Side-chain replacements in a minibinder for a Flavobacteriaceae phosphatase

A loop methionine, flanked by arginine and proline, marks the site considered here on a protein-tyrosine-phosphatase from Flavobacteriaceae. All structures and binding effects below are inferred by computation, not observed.

Target sequence: MRGFFIFAEHFKPNVVEKRILFLCTGNYYRSRFAEILFNYLAEKQELPYKAFSKGLRLSKRNKGPLSVYTEDYLTTLDINISGHLRMPIPVSSDDFEYYHQIIAMDEKEHRALMKTYFPAAEDNIEYWSFADDYIEAPAQVLPKLEGKVRNFVAHLKKE

Starting minibinder, 92 residues: MSAYDRYDREYYEAASAFFEAMMEELEAYLRAYRAEHGPGAPPPSKEELRAFYAAFQAKHPELDIQKYYPDDPDYGFNFLLWLARYLSRQMQ

Predicted structure:
């Protein structure tokens, strides 16, 4: 039983993209912002990285695909959001073995959710410190998160 | 699977199906509307979009997003208005 597993004429060399996963609670505001901005920057710089985002605890109170805070800020950066419109996506246990790097937006909030829902992965992801809108105004948070994402992309470019 | 996981999965699958169908059909509607009325014409009225939404609901009875929003009877229509605004800007 040999030789008929060879699909040389069907083999297509692919660029191997490294996958980044951003997490927040609802996958509506902070993680969507980080994902969209990351992909905009990575695409412009032709980096072999692609970002995704998912939520640790989705909420029906979030109306529509994307927070107005994220939409408005990205619009001020001239980033087209039409290709990014989709409903929030919950994270699953399989996701923690799938991504090259996983980053939760706020350690204070998200470590507790990780301990509750995905305890085996709690210490295996990276945590940032960007609070939700009921703790700190988006006008204060989003410029800092923009800077963090830009620095992260710049760091990955040097790899 | 926890009760959280099962409930959230049912909701997000329903919301995603509603969004995907609405995005596809609304975009087609707006393109046809623009072709019929010309590039300088105003976008569809709220009344015209309400008629579109009623037809959408009749075509897709299985996409009942409204059962997840009993205290917001206009959720689906307001979602449509939001989406129509963004799609219209992208067609400029």
């Amino acid at each position: 039983m040999r030789g008929f597993f060879i699909f040389a004429e069907h083999f297509k060399p692919n660029v191997v993209e490294k996958r980044i996963l951003f997490l927040c609670t609802g996958n509506y505001y902070r993680s969507r912002f980080a994902e969209i901005l990351f992909n905009y920057l990575a695409e412009k710089q032709e980096l072999p990285y692609k970002a995704f985002s998912k939520g640790l605890r989705l909420s029906k109170r979030n109306k529509g695909p994307l927070s107005v805070y994220t939409e408005d800020y990205l619009t001020t950066l001239d980033i087209n959001i039409s290709g990014h419109l989709r409903m929030p996506i919950p994270v699953s246990s399989d996701d923690f073995e799938y991504y090259h790097q996983i980053i939760a937006m706020d350690e204070k909030e998200h470590r507790a959710l990780m301990k509750t829902y995905f305890p085996a992965a709690e210490d295996n992801i990276e945590y940032w410190s960007f609070a939700d809108d009921y703790i700190e105004a988006p006008a204060q948070v989003l410029p800092k998160l923009e800077g963090k994402v830009r620095n992260f992309v710049a760091h990955l470019k040097k790899e | 699977m926890s009760a959280y996981d099962r409930y959230d999965r049912e909701y997000y699958e329903a919301a995603s199906a509603f969004f995907e169908a609405m995005m596809e059909e609304l975009e087609a509607y707006l393109r046809a509307y623009r072709a019929e009325h010309g590039p300088g014409a105003p976008p569809p009225s709220k009344e015209e979009l309400r008629a579109f939404y009623a037809a959408f609901q009749a075509k897709h009875p299985e996409l009942d997003i409204q059962k997840y929003y009993p205290d917001d009877p206009d959720y689906g229509f307001n979602f449509l208005l939001w989406l129509a605004r963004y799609l219209s800007r992208q067609m400029q």

Each candidate makes replacements in the binder and is compared with the baseline, the best design so far.

Candidate 1 is p.Asp5Glu/p.Asp8Gln, in helix 1. The start has no reliable pose, so the aspartates' contacts are unknown. Does the pair make the binder less effective?

Result: No, far more effective in the prediction, and it becomes the baseline. Glu5 hydrogen-bonds to target Ser93 and rests against Phe118. Gln8 hydrogen-bonds to the target's Leu58 backbone and touches Pro90. The longer side chains may reach partners that aspartate cannot.

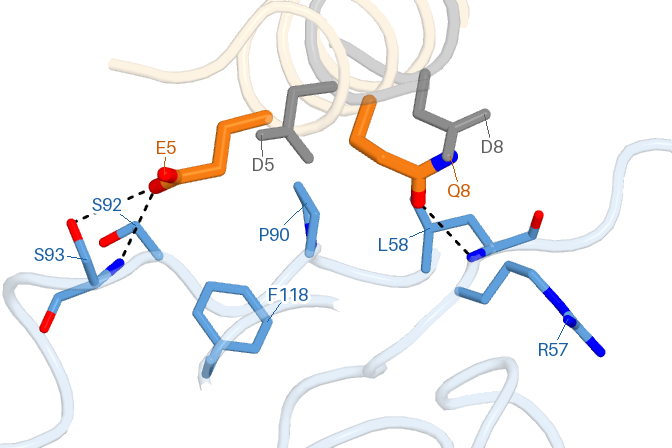
The p.Asp5Glu/p.Asp8Gln replacements, old side chains gray and new ones orange, with target Leu58, Pro90, Ser93 and Phe118 in blue. Throughout, dashed lines are the polar contacts of just the one model drawn; the text follows the consensus of the predictions, so the two can differ.

Candidate 2 is p.Tyr4Val/p.Tyr86Asn. Tyr4, in helix 1, hydrogen-bonds to the target's Leu56 backbone and touches Arg57 and Tyr117; Tyr86, in helix 3, lies against target Ser82 and Leu85. What happens to affinity?

Result: Predicted affinity decreases sharply. Val4 keeps only target Tyr117, and Asn86 merely grazes the surface. Both are probably too short to stand in for tyrosine.

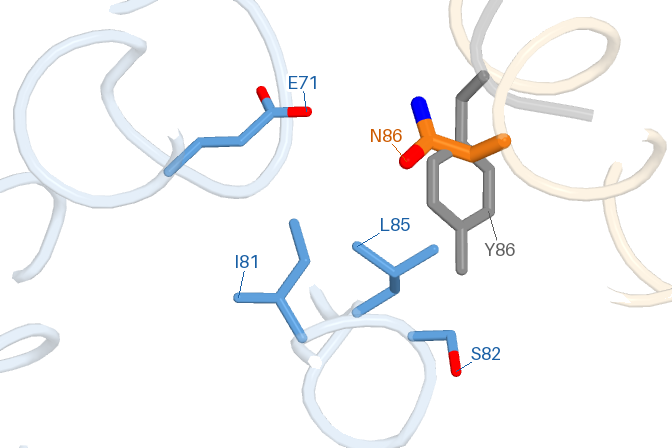
The p.Tyr86Asn replacement with target Glu71, Ile81, Ser82 and Leu85.

Candidate 3, p.Glu5Asn/p.Gln8Leu, changes the residues that hydrogen-bond to target Ser93 and Leu58. Would it outcompete the baseline?

Result: No, it is predicted to lose badly. No reliable pose emerges. Asparagine has less reach and leucine's side chain cannot hydrogen-bond, so both anchors may fail.

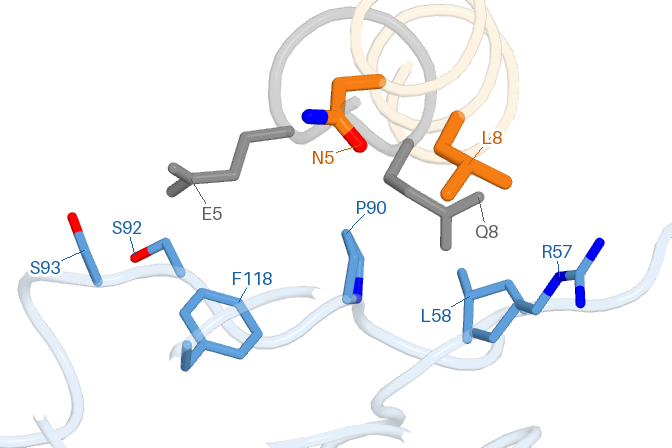
The p.Glu5Asn/p.Gln8Leu replacements with target Leu58, Pro90, Ser93 and Phe118.

Candidate 4 is p.Phe19Met/p.Asp72Glu. Phe19, in helix 1, covers target Pro65, Leu85, Arg86 and the loop methionine, Met87; Asp72, in a binder loop, forms a salt bridge with target Lys63. Does this variant retain less affinity?

Result: Yes, it is predicted to retain less. Met19 loses target Leu85, and Glu72 hardly meets the lysine. The lost salt bridge may be responsible, since matching charge does not ensure matching geometry.

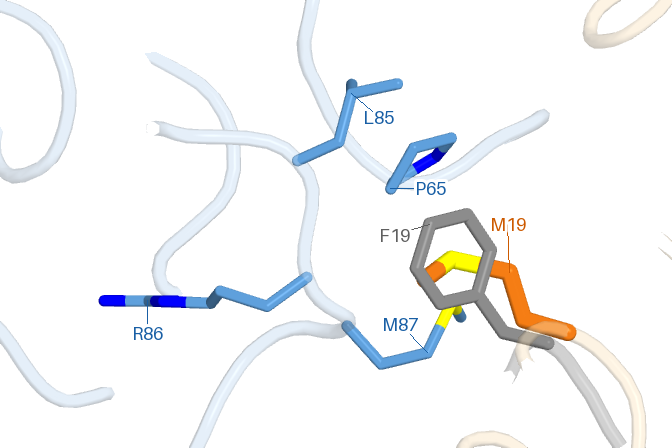
The p.Phe19Met replacement with target Pro65, Leu85, Arg86 and Met87.

Candidate 5 is p.Glu5Lys/p.Ala15Leu, in helix 1. Glu5 engages target Ser93 and Phe118, and Ala15 touches target Met87. Is binding stronger or weaker?

Result: Much weaker, as modelled. Lys5 hydrogen-bonds to the target's Tyr117 backbone instead of Ser93, while Leu15 still meets target Met87. Binder Tyr4 and Tyr69 lose hydrogen bonds to the target backbone, suggesting a wider disturbance.

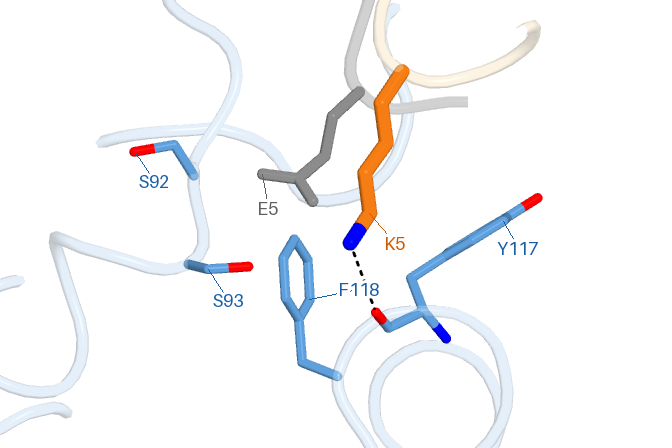
The p.Glu5Lys replacement with target Ser93, Tyr117 and Phe118.

Candidate 6 is p.Gln8Thr/p.Tyr75Leu. Gln8 engages target Leu58 and Pro90; Tyr75, in helix 3, leans on target Lys63. How is the thermodynamic favourability of binding affected?

Result: Computed favourability drops steeply. The binder adopts another pose, with Thr8 against target Phe11 and Leu75 against target Met87. The smaller side chains apparently cannot hold the earlier arrangement.

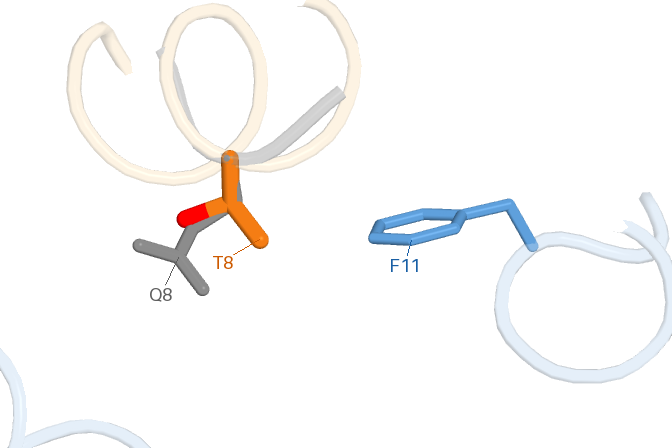
The p.Gln8Thr replacement with target Phe11, the old binder overlaid on the new pose.

Candidate 7, p.Tyr11Arg, replaces a helix 1 ring lying against target Leu58 and Lys60. Does it make the binder less effective?

Result: No, it is predicted to be more effective, and it becomes the baseline. Arg11 hydrogen-bonds to the target's Leu58 backbone, despite the like charge of nearby Lys60. Binder Tyr75 gains a hydrogen bond to the target's Asn62 backbone, while binder Tyr68 and Tyr69 lose theirs to target Lys60. A flexible chain may fit here better than a ring.

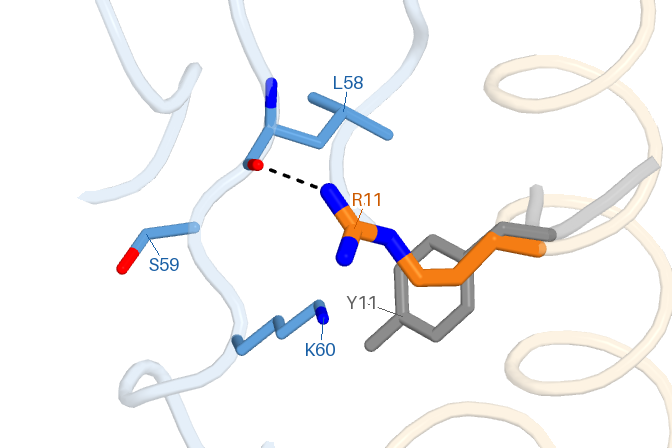
The p.Tyr11Arg replacement with target Leu58, Ser59 and Lys60.

Candidate 8 is p.Tyr7Phe/p.Tyr75Met. Tyr7, in helix 1, grazes target Lys60; Tyr75 engages target Asn62 and Lys63. What is the effect on affinity?

Result: Predicted affinity decreases greatly. Phe7 finds no steady partner, Met75 moves to target Met87, and binder Asp72 loses its salt bridge. Removing Tyr75 seems the likelier cause, though the pair does not isolate it.

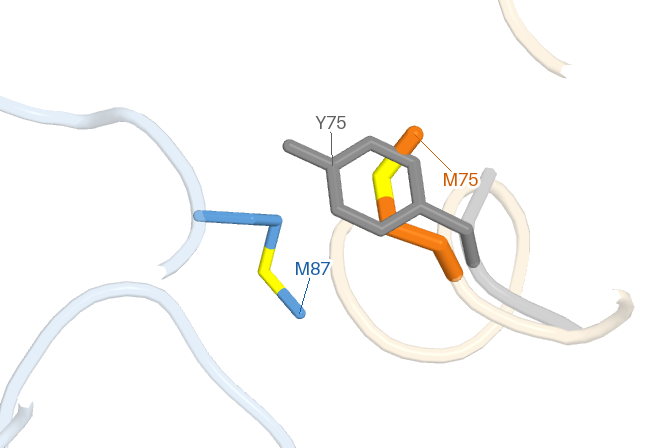
The p.Tyr75Met replacement with target Met87, the old binder overlaid on the new pose.

Candidate 9 is p.Met23Lys/p.Arg89Lys. Met23, in helix 1, brushes target Leu85; Arg89, in helix 3, forms salt bridges with target Glu71 and Asp72. Would this variant outcompete the baseline?

Result: Yes, it is expected to, and both replacements carry forward. Lys23 has no lasting contact, and Lys89 bridges only to target Glu71, which does not explain the gain. New contacts elsewhere, including a salt bridge from binder Asp71 to target Arg61, may contribute.

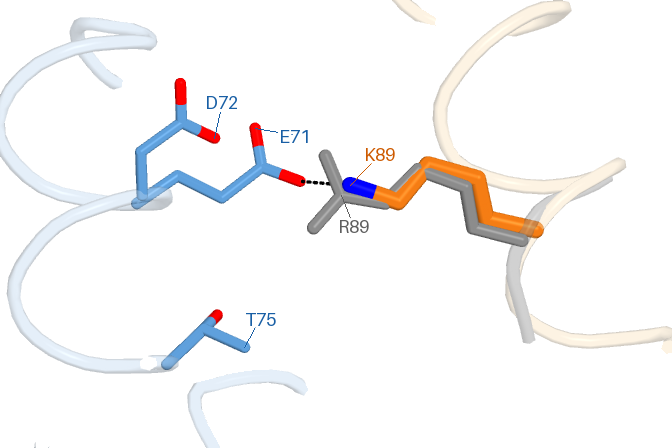
The p.Arg89Lys replacement with target Glu71, Asp72 and Thr75.

Candidate 10, p.Tyr75Asn, changes only the tyrosine that hydrogen-bonds to the target's Asn62 backbone and lies along Asn62 and Lys63. Does it retain less affinity?

Result: Yes, its computed affinity is lower. Asn75 touches and hydrogen-bonds to target Lys63 but leaves Asn62. New polar contacts apparently cannot make up for tyrosine's reach and broad surface.

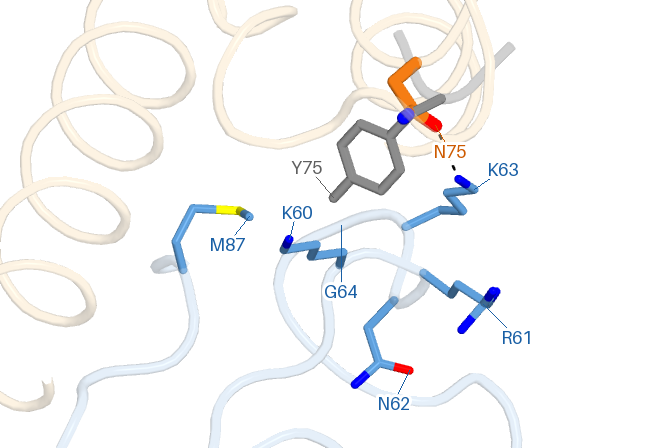
The p.Tyr75Asn replacement with target Lys60 through Gly64 and Met87.

Candidate 11 is p.Ser16Ile/p.Asn78Leu. Ser16, in helix 1, skims target Met87; Asn78, in helix 3, rests against target Lys63. Which word fits its binding, stronger or weaker?

Result: Weaker, by a large predicted margin. Both new residues keep the old contacts, and binder Phe79 loses target Pro65. These small changes do not explain so large a drop.

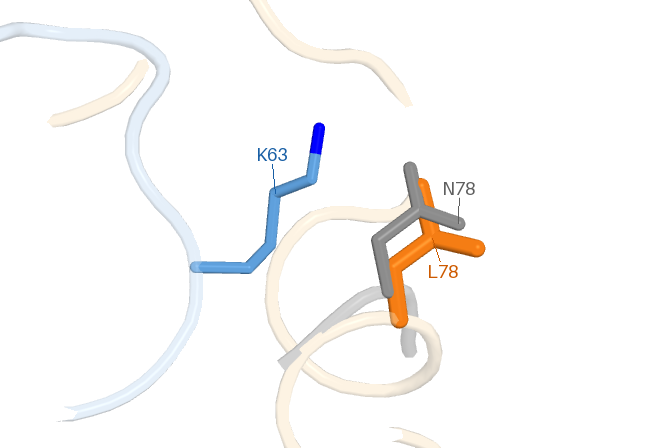
The p.Asn78Leu replacement with target Lys63.

Candidate 12 is p.Arg11Met/p.Phe79Met. Arg11 hydrogen-bonds to the target backbone at Leu58 and Ser59; Phe79, in helix 3, touches target Gly64, Pro65 and Met87. How does the favourability of binding change?

Result: It goes up in the prediction, making this the baseline. Met11 lies against target Leu58 and Lys60, Met79 keeps target Met87, and binder Tyr7 gains a hydrogen bond to target Lys60. Met11 may help by keeping flexibility without a positive charge beside that lysine, but either replacement could be responsible.

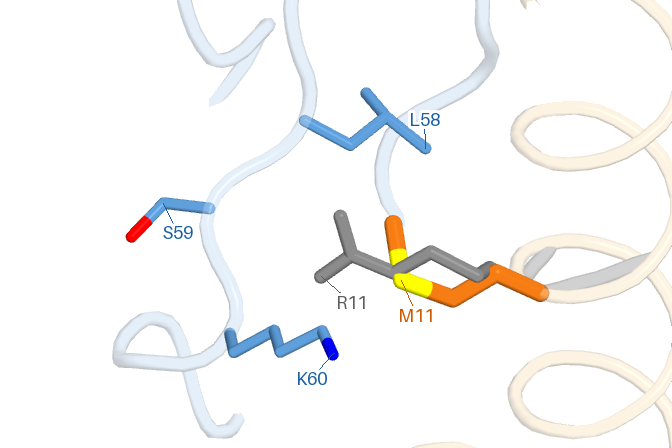
The p.Arg11Met replacement with target Leu58, Ser59 and Lys60.

Candidate 13, p.Tyr68Gln, changes a loop residue whose backbone hydrogen-bonds to target Lys60. Does it make the binder less effective?

Result: No, about equally effective as modelled, and the baseline stays. Gln68 keeps the bond, presumably because it does not depend on the side chain.

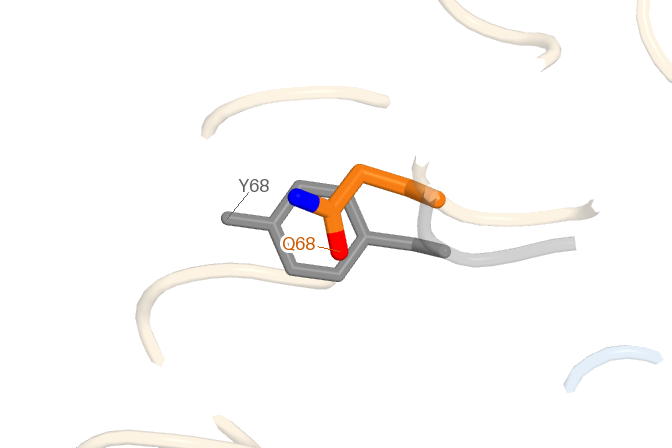
The p.Tyr68Gln replacement, with no target residue near enough to draw.

Candidate 14 is p.Phe19Gln/p.Met79Ile. Phe19 covers target Pro65 and Leu85 through Met87, and Met79 also touches target Met87. How does affinity respond?

Result: There is no discernible effect on predicted affinity, and the baseline stays. Gln19 keeps only target Met87, while Ile79 meets target Lys63 and Met87. Either the ring is dispensable or isoleucine offsets its loss.

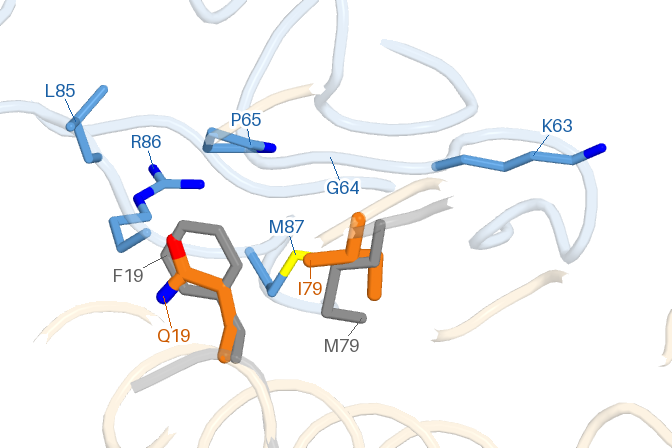
The p.Phe19Gln/p.Met79Ile replacements with target Lys63, Pro65, Leu85 and Met87.

Candidate 15 is p.Phe19Gln/p.Tyr86Asn. Phe19 covers the same patch, and Tyr86 lies against target Glu71, Ile81 and Leu85. Would this variant outcompete the baseline?

Result: No, it is expected to lose heavily. Gln19 hydrogen-bonds to the target's Leu85 backbone and touches Met87; Asn86 keeps only target Leu85. Suspicion falls on p.Tyr86Asn, which appears in two large losses, although it is never tested alone.

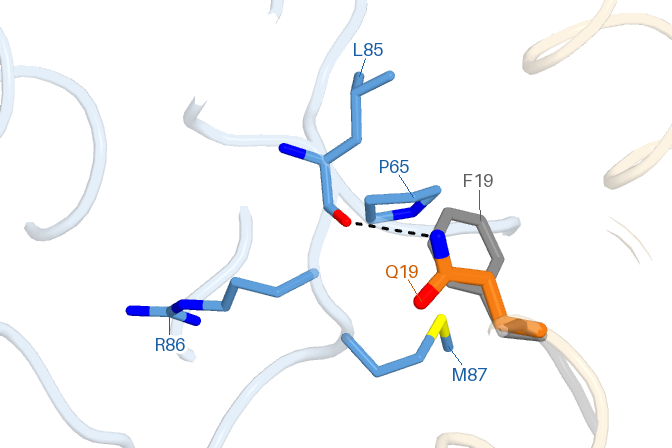
The p.Phe19Gln replacement with target Pro65, Leu85, Arg86 and Met87.

The best design is candidate 12, predicted to bind far better than the start, with a confidently modelled interface. It carries p.Asp5Glu/p.Asp8Gln/p.Tyr11Met/p.Met23Lys/p.Phe79Met/p.Arg89Lys.

Its sequence: MSAYERYQREMYEAASAFFEAMKEELEAYLRAYRAEHGPGAPPPSKEELRAFYAAFQAKHPELDIQKYYPDDPDYGFNMLLWLARYLSKQMQ

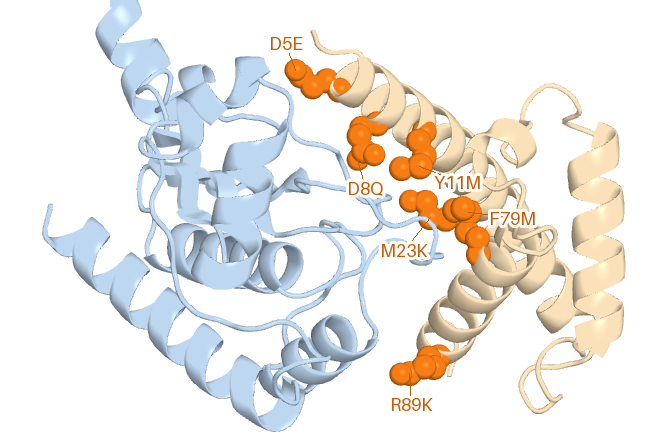
The whole complex, target pale blue and binder pale orange, with side chains that differ from the start as orange spheres.

On the binder's helix 1, the predictions favour long polar side chains, Glu5 and Gln8, that reach target Ser93 and the Leu58 backbone, alongside binder Tyr4 at target Leu56. Position 11 suits a flexible chain, probably best uncharged beside target Lys60. Binder positions 19 and 79 cover target Met87 and allow some variation, as does position 68, which binds through its backbone.

Further along the binder, the predictions favour Asp72, Tyr75 and Asn78 around target Lys63, Trp82 and Tyr86 against the hydrophobic surface around target Leu85, and positive Arg85 and Lys89 facing target Glu71. Tyr75 has the most direct support; the rest of this group is inferred from paired replacements or contacts alone. The predictions argue against shrinking binder tyrosines 4, 75 and 86, shortening the side chains at 5 and 8, reversing the charge at 5, and placing bulky hydrophobic residues at 16 and 78 together.